The target was a DUF1330 domain-containing protein from Gammaproteobacteria.

Target sequence: MAGFVIGDTKTPIQMVNLLKFKDKAEYKDGRETELTGEEAYKIYATEVAGHLKKVGGKLIFSGIVSRLVIGEVDELWDWVAIAEYPNRKAMRSMIMDKDYQESEKHRSAGLSGQLNIETKTHQ

Starting nanobody, numbered sequentially along the chain like the target: QVQLQESGGGLVQAGGSLRLSCVASGRSLSGFTTVWFRQAPGKERKFVAAILQEFSNYAESVKGRFTISRDNAKNTVHLQMNSLKPEDTAVYYCHSRDLSEGADYWGKGTQVTVSS

All the structures and binding outcomes here came from prediction, and none was measured.

The first step changed the binder's Tyr58 to Gly and Leu99 to Trp, and predicted binding went down sharply. In the starting design, Tyr58 in CDR2 hydrogen-bonded through its backbone to target Lys42, while Leu99 in CDR3 rested against target Glu47. The variant could not be placed reliably on the target. Glycine may have loosened the backbone, or tryptophan may have been too bulky.

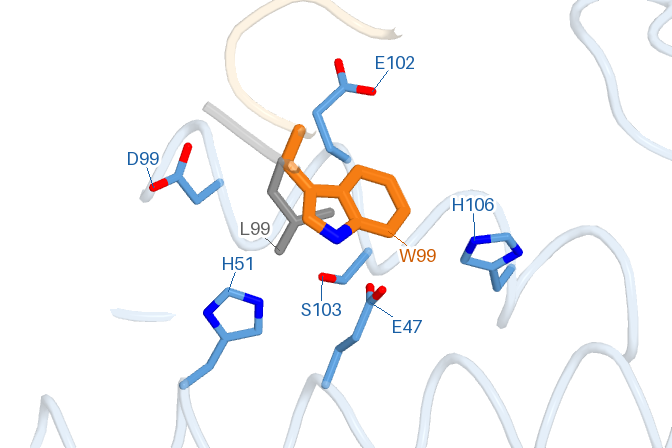
Leu99 to Trp, laid onto the earlier pose near Glu47, His51 and Asp99, with the old side chain gray, the new one orange and target residues blue. Here and below, any dashes link polar atoms that lie close in one sampled model; only those that persist from model to model count as bonds in the text.

After the substitutions Thr33 to Arg and Arg97 to Pro, predicted binding was much weaker. Thr33 in CDR1 had hydrogen-bonded to target Glu47, and Arg97 in CDR3 had formed a salt bridge with that glutamate and a hydrogen bond to target His106. No dependable pose emerged. Proline can make neither of those bonds, and a long arginine may not have fitted in threonine's place.

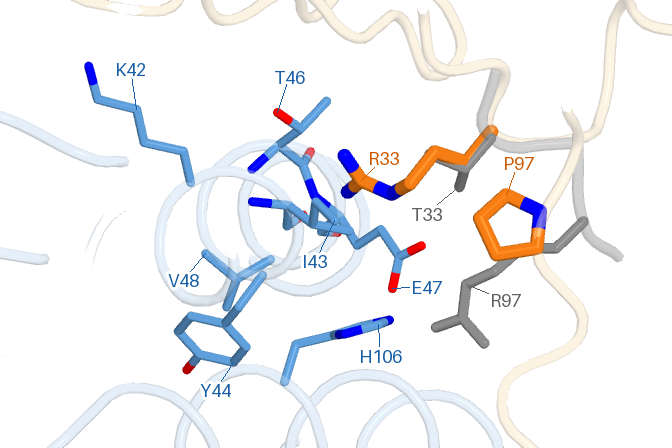
Arg97 to Pro and Thr33 to Arg, laid onto the earlier pose near target Ile43, Glu47 and His106.

Carrying Thr33 to Ile, Asn57 to His and Leu99 to Val, the binder was expected to attach far less firmly. Its position became uncertain. Isoleucine lacks the hydroxyl that threonine offered target Glu47, and valine has less reach than leucine. Histidine may also have disturbed the hydrogen bond from Asn57, in CDR2, to target Thr46.

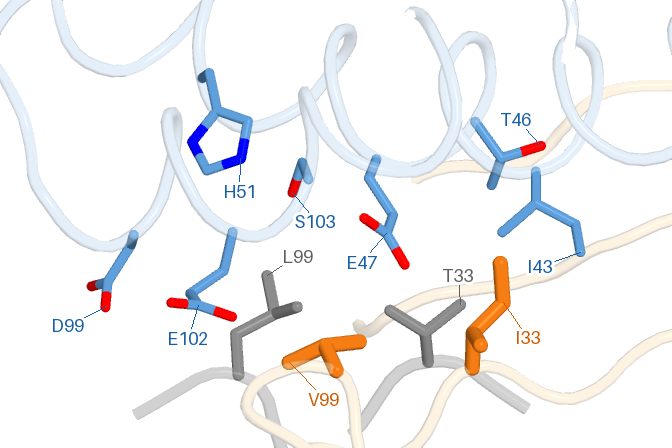
Leu99 to Val and Thr33 to Ile, with target Thr46, Glu47 and His51.

When Ala50 went to Gly, Leu52 to Ala and Tyr58 to Leu, modelled binding fell steeply. In CDR2, Ala50 had lain against target Thr46 and Leu52 against Glu47, neighbors on a helix. No convincing complex formed. Shortening both side chains plausibly left a gap over that helix, although the loss of the Tyr58 ring could also have mattered.

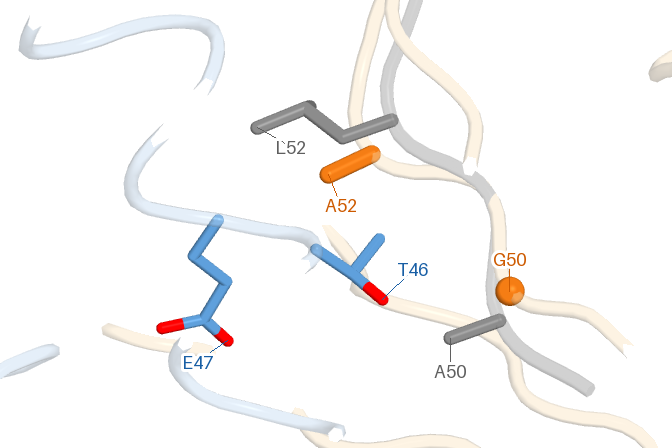
Leu52 to Ala and Ala50 to Gly, with target Thr46 and Glu47.

Binding after Thr33 to Val, Asn57 to Asp and Leu99 to Tyr was predicted to be much weaker, and the pose was again unresolved. Valine has threonine's shape but cannot hydrogen-bond to target Glu47 through its side chain. Aspartate brought negative charge toward a helix already bearing glutamates, and tyrosine added bulk. Any of these could have been responsible.

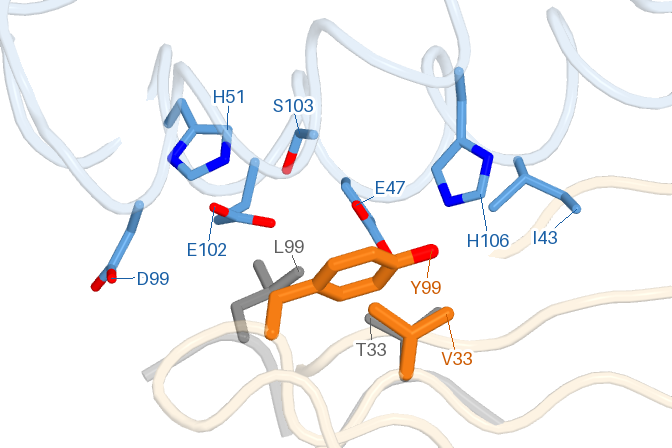
Leu99 to Tyr and Thr33 to Val, laid onto the earlier pose near target Glu47, His51 and Glu102.

With Thr33 to Ser, Arg97 to Lys and Ala103 to Lys, the binder was predicted to attach more firmly. Ser33 retained the hydrogen bond and close fit with target Glu47. Lys97 preserved the salt bridge to Glu47 and the hydrogen bond to His106, and in this model it avoided the positive target Arg31 that Arg97 had approached. Position 103 in CDR3 made no lasting contact either way. Reduced repulsion may have helped, but no substitution was tested alone. All three were carried forward as the working design.

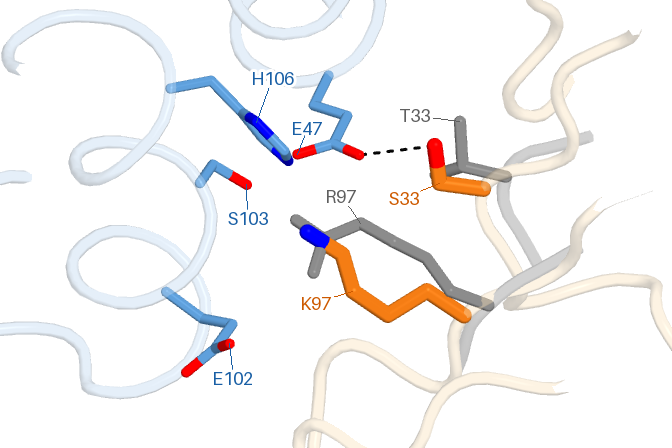
Arg97 to Lys and Thr33 to Ser, with target Glu47, Glu102 and His106.

On changing the working design's Ser56 to Thr and Gly102 to Ala, predicted binding went down. Position 56 in CDR2 only grazed target Thr46, before and after. The binder's Gly102, in CDR3, had brushed target Glu102, and alanine lost that touch. Such faint contacts did little to explain the decline.

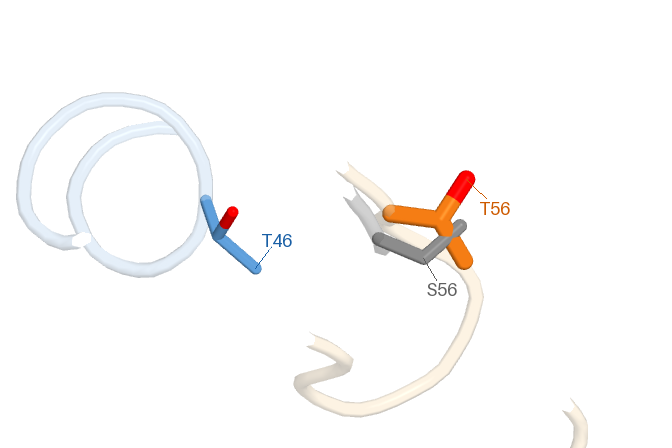
Ser56 to Thr, with target Thr46.

Binding after Ser56 to Thr and Asn57 to Ala was computed to be far weaker, with no trustworthy pose. Asn57 had leaned on target Lys42 and hydrogen-bonded to Thr46, a bond that alanine's methyl group cannot make. Because Thr56 had been compatible with a defined pose in the previous step, losing the asparagine was the likelier cause.

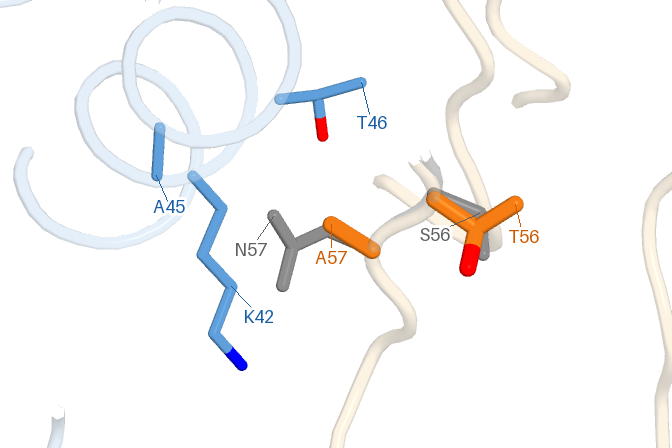
Asn57 to Ala and Ser56 to Thr, with target Lys42, Ala45 and Thr46.

Carrying Ser33 to Gln, Leu52 to Glu and Ser100 to Ala, the binder was expected to hold much less firmly. The model found no settled arrangement. Ser33 and Leu52 had both met target Glu47, so glutamate at 52 risked charge repulsion and glutamine at 33 risked crowding. Ser100 in CDR3 had only skimmed target Asp99.

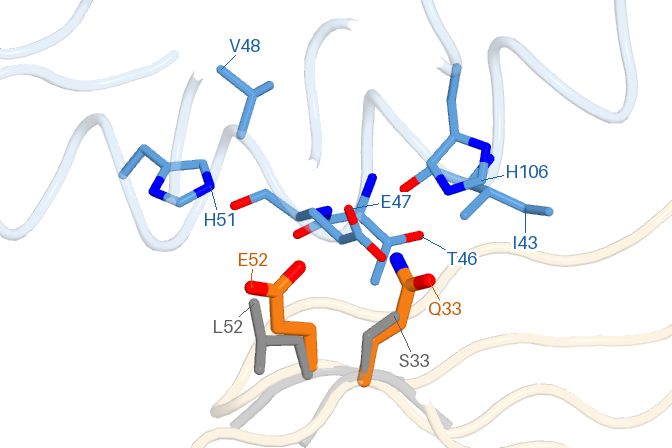
Leu52 to Glu and Ser33 to Gln, laid onto the earlier pose near target Thr46, Glu47 and His51.

When Ser33 became Arg and Ser56 became Gly, predicted binding dropped a long way. Arginine might seem a natural partner for target Glu47, yet for a second time a variant with Arg33 could not be positioned reliably. Serine already reached the glutamate, which suggested little room for a long side chain. Gly56 removed only a marginal contact with target Thr46, but may also have loosened CDR2.

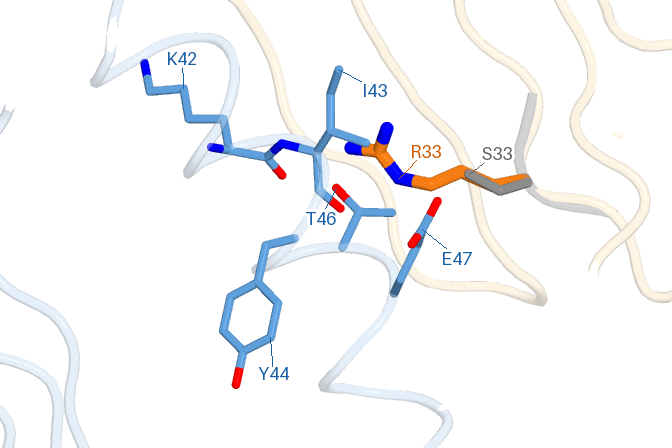
Ser33 to Arg, laid onto the earlier pose near target Ile43, Thr46 and Glu47.

After Tyr58 to Met, Ala59 to Thr and Leu99 to Phe, modelled binding was much weaker. Tyr58 had bonded to target Lys42 through its backbone, Ala59 beside it had lightly touched the same lysine, and Leu99 had met Glu47. The variant had no credible pose. Methionine can in principle make the same backbone bond, so the old contacts offered no clear explanation.

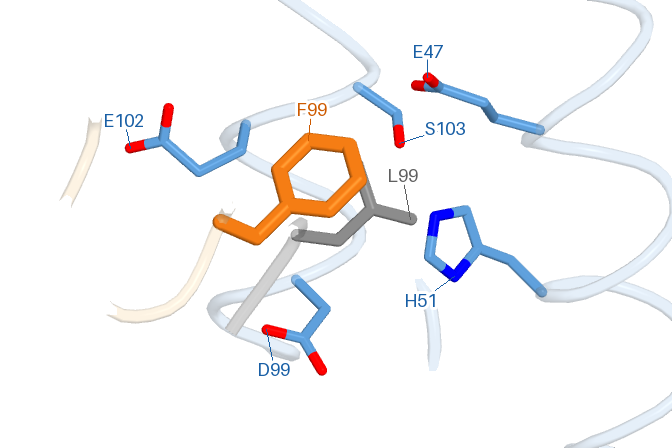
Leu99 to Phe, with target Glu47, His51, Asp99 and Glu102.

With Leu52 to Tyr and Asp104 to Gly, the binder was predicted to attach far more firmly. Leucine had reached only target Glu47, whereas tyrosine spread across Thr46, Glu47, Gly50 and His51. Glycine leaves a shallow hollow on a helix surface, and a flat ring probably suited the one at Gly50.

Elsewhere, the binder's framework Lys46 gained a hydrogen bond to the backbone of target Glu34, Lys97 settled against target Glu102, and Leu99 reached target Asp99. Position 104 in CDR3 had no steady contact before or after, but removing its charge or freeing its backbone may have contributed. Both substitutions joined the working design.

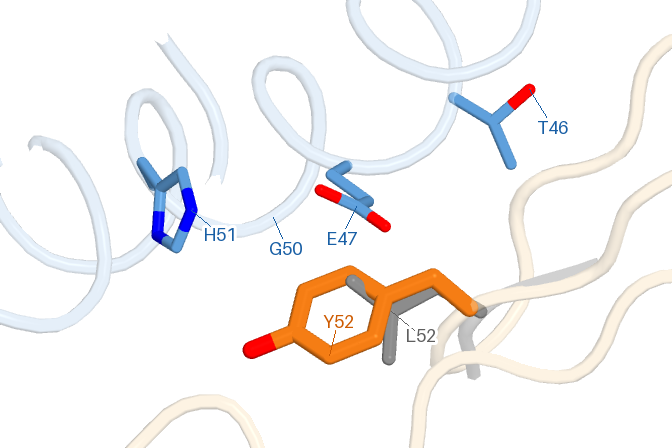
Leu52 to Tyr, with target Thr46, Glu47, Gly50 and His51.

Once Tyr52 was changed to Trp and Leu99 to Phe, predicted binding fell heavily. Tryptophan still covered target Glu47, Gly50 and His51 but lost Thr46. Phe99 kept leucine's contacts and added target Glu102, while the binder's Lys97 no longer lay against that residue. The bond from binder Lys46 to target Glu34 also disappeared. The larger side chains may have shifted the binder out of its close fit.

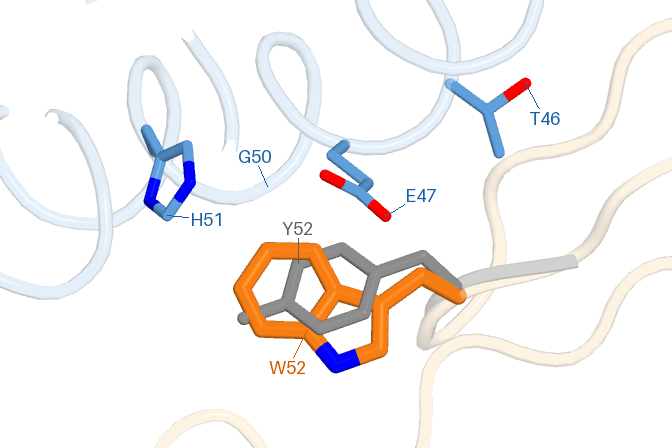
Tyr52 to Trp, with target Thr46, Glu47, Gly50 and His51.

Binding after Tyr52 to Leu and Asn57 to Ser was expected to be far weaker. Leucine's contact shrank back to target Glu47. Ser57 kept the hydrogen bond to target Thr46 and exchanged packing against Lys42 for a hydrogen bond to its backbone. The binder's Lys46 lost both its bond to target Glu34 and a salt bridge with Glu39. Since serine preserved polar bonding, the missing ring seemed the more probable cause.

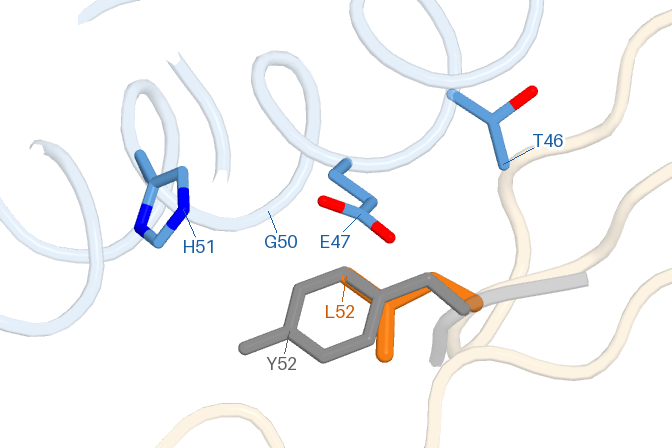
Tyr52 to Leu, with target Thr46, Glu47, Gly50 and His51.

Carrying Ala50 to Tyr and Leu99 to Phe, the binder was modelled as attaching much less firmly, with no reliable placement. Ala50 had sat directly against target Thr46, where a tyrosine probably had no room. Phe99 had allowed a defined pose alongside Trp52, which pointed toward position 50 without clearing the phenylalanine.

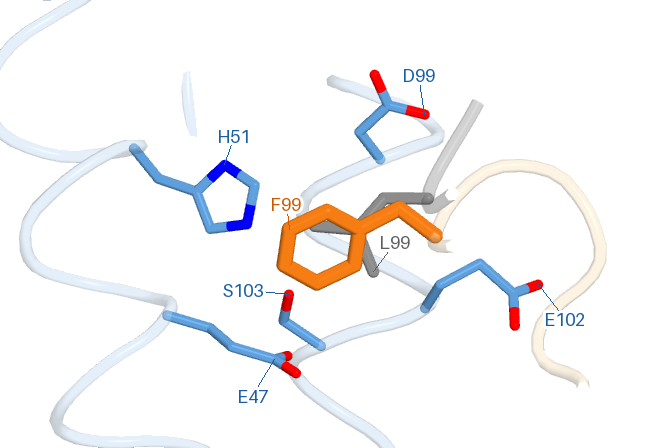
Leu99 to Phe, with target Glu47, His51, Asp99 and Glu102.

When Tyr52 went to Lys, Asn57 to Gln and Gly102 to His, computed binding went down greatly. The pose became indeterminate. Lysine could in principle pair with target Glu47, but it lacks the flat face that had covered Gly50 and His51. Glutamine lengthened the side chain that had bonded to target Thr46, and histidine added bulk to CDR3.

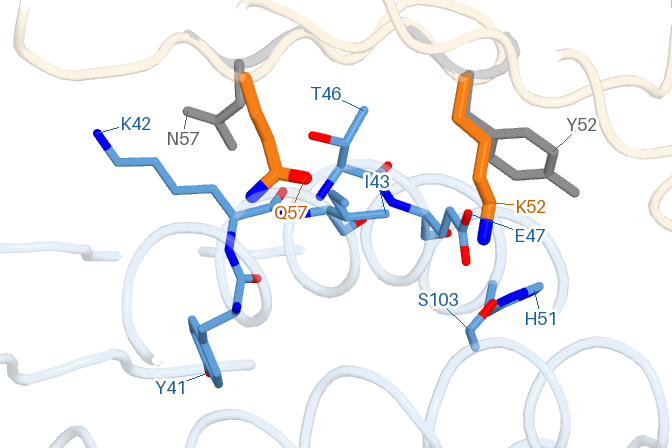
Asn57 to Gln and Tyr52 to Lys, laid onto the earlier pose near target Lys42, Thr46, Glu47 and His51.

After Leu29 to Ile, Tyr52 to Leu and Lys97 to Arg, predicted binding was much weaker. Position 29 in CDR1 made no persistent contact in either form, and Leu52 again touched only target Glu47. In the working design Lys97 had formed its salt bridge with target Glu102 while lying near Arg31; arginine paired with Glu47 instead. The binder's Leu99 and Ser100 both lost hold of target Asp99. Both reversions to Leu52 had thus fared poorly, supporting a role for tyrosine, though neither isolated it.

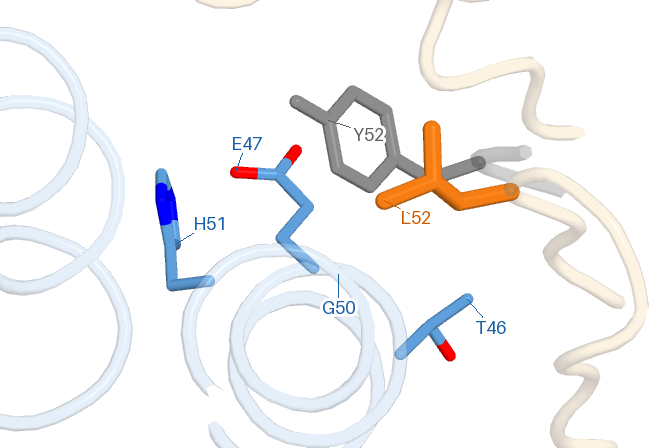
Tyr52 to Leu, with target Thr46, Glu47, Gly50 and His51.

The best design overall combined Thr33 to Ser, Leu52 to Tyr, Arg97 to Lys, Ala103 to Lys and Asp104 to Gly. It was predicted to bind far better than the starting nanobody, with a confidently modelled interface.

Its sequence was: QVQLQESGGGLVQAGGSLRLSCVASGRSLSGFSTVWFRQAPGKERKFVAAIYQEFSNYAESVKGRFTISRDNAKNTVHLQMNSLKPEDTAVYYCHSKDLSEGKGYWGKGTQVTVSS

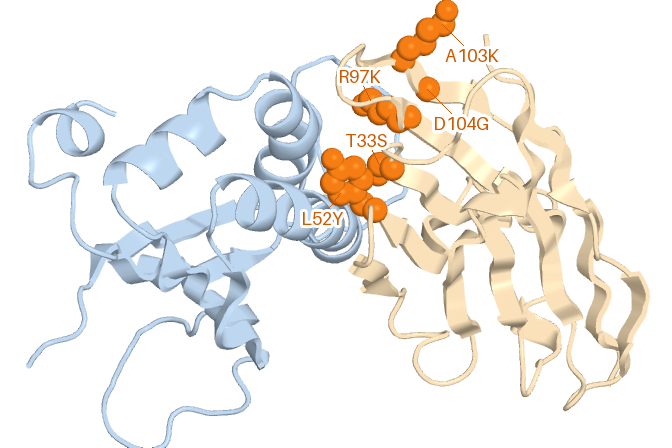
The whole final complex, with the target pale blue, the binder pale orange and side chains that differ from the start as orange spheres.

The predictions favored a binder that closely covered the target helix from Glu39 to Lys53. At its center, they favored tyrosine at binder position 52 over target Thr46 to His51, a small hydroxyl side chain at 33 for Glu47, alanine at 50 against Thr46, and asparagine at 57 to bond with that threonine. In CDR3 they favored lysine at 97 near the target's glutamates and leucine at 99 between Glu47 and Asp99, with Lys103 and Gly104 retained despite having no steady contacts.

Around this center, the binder's Phe37 met target Leu35, Phe47 covered Glu39, Lys42 and Ile43, and Phe55 covered Ala49, Gly50 and Lys53. Binder Lys46, Glu54 and Glu60 formed salt bridges with target Glu39, Lys53 and Lys42, respectively. These positions were never varied, so their importance rested on the modelled contacts alone.

The predictions disfavored long or purely hydrophobic side chains at 33, proline at 97, aromatic rings at 50 or 99, and the replacements tried for Tyr52, Asn57 and Tyr58. Because substitutions always came in groups, these preferences were firmer for the combinations than for any single residue.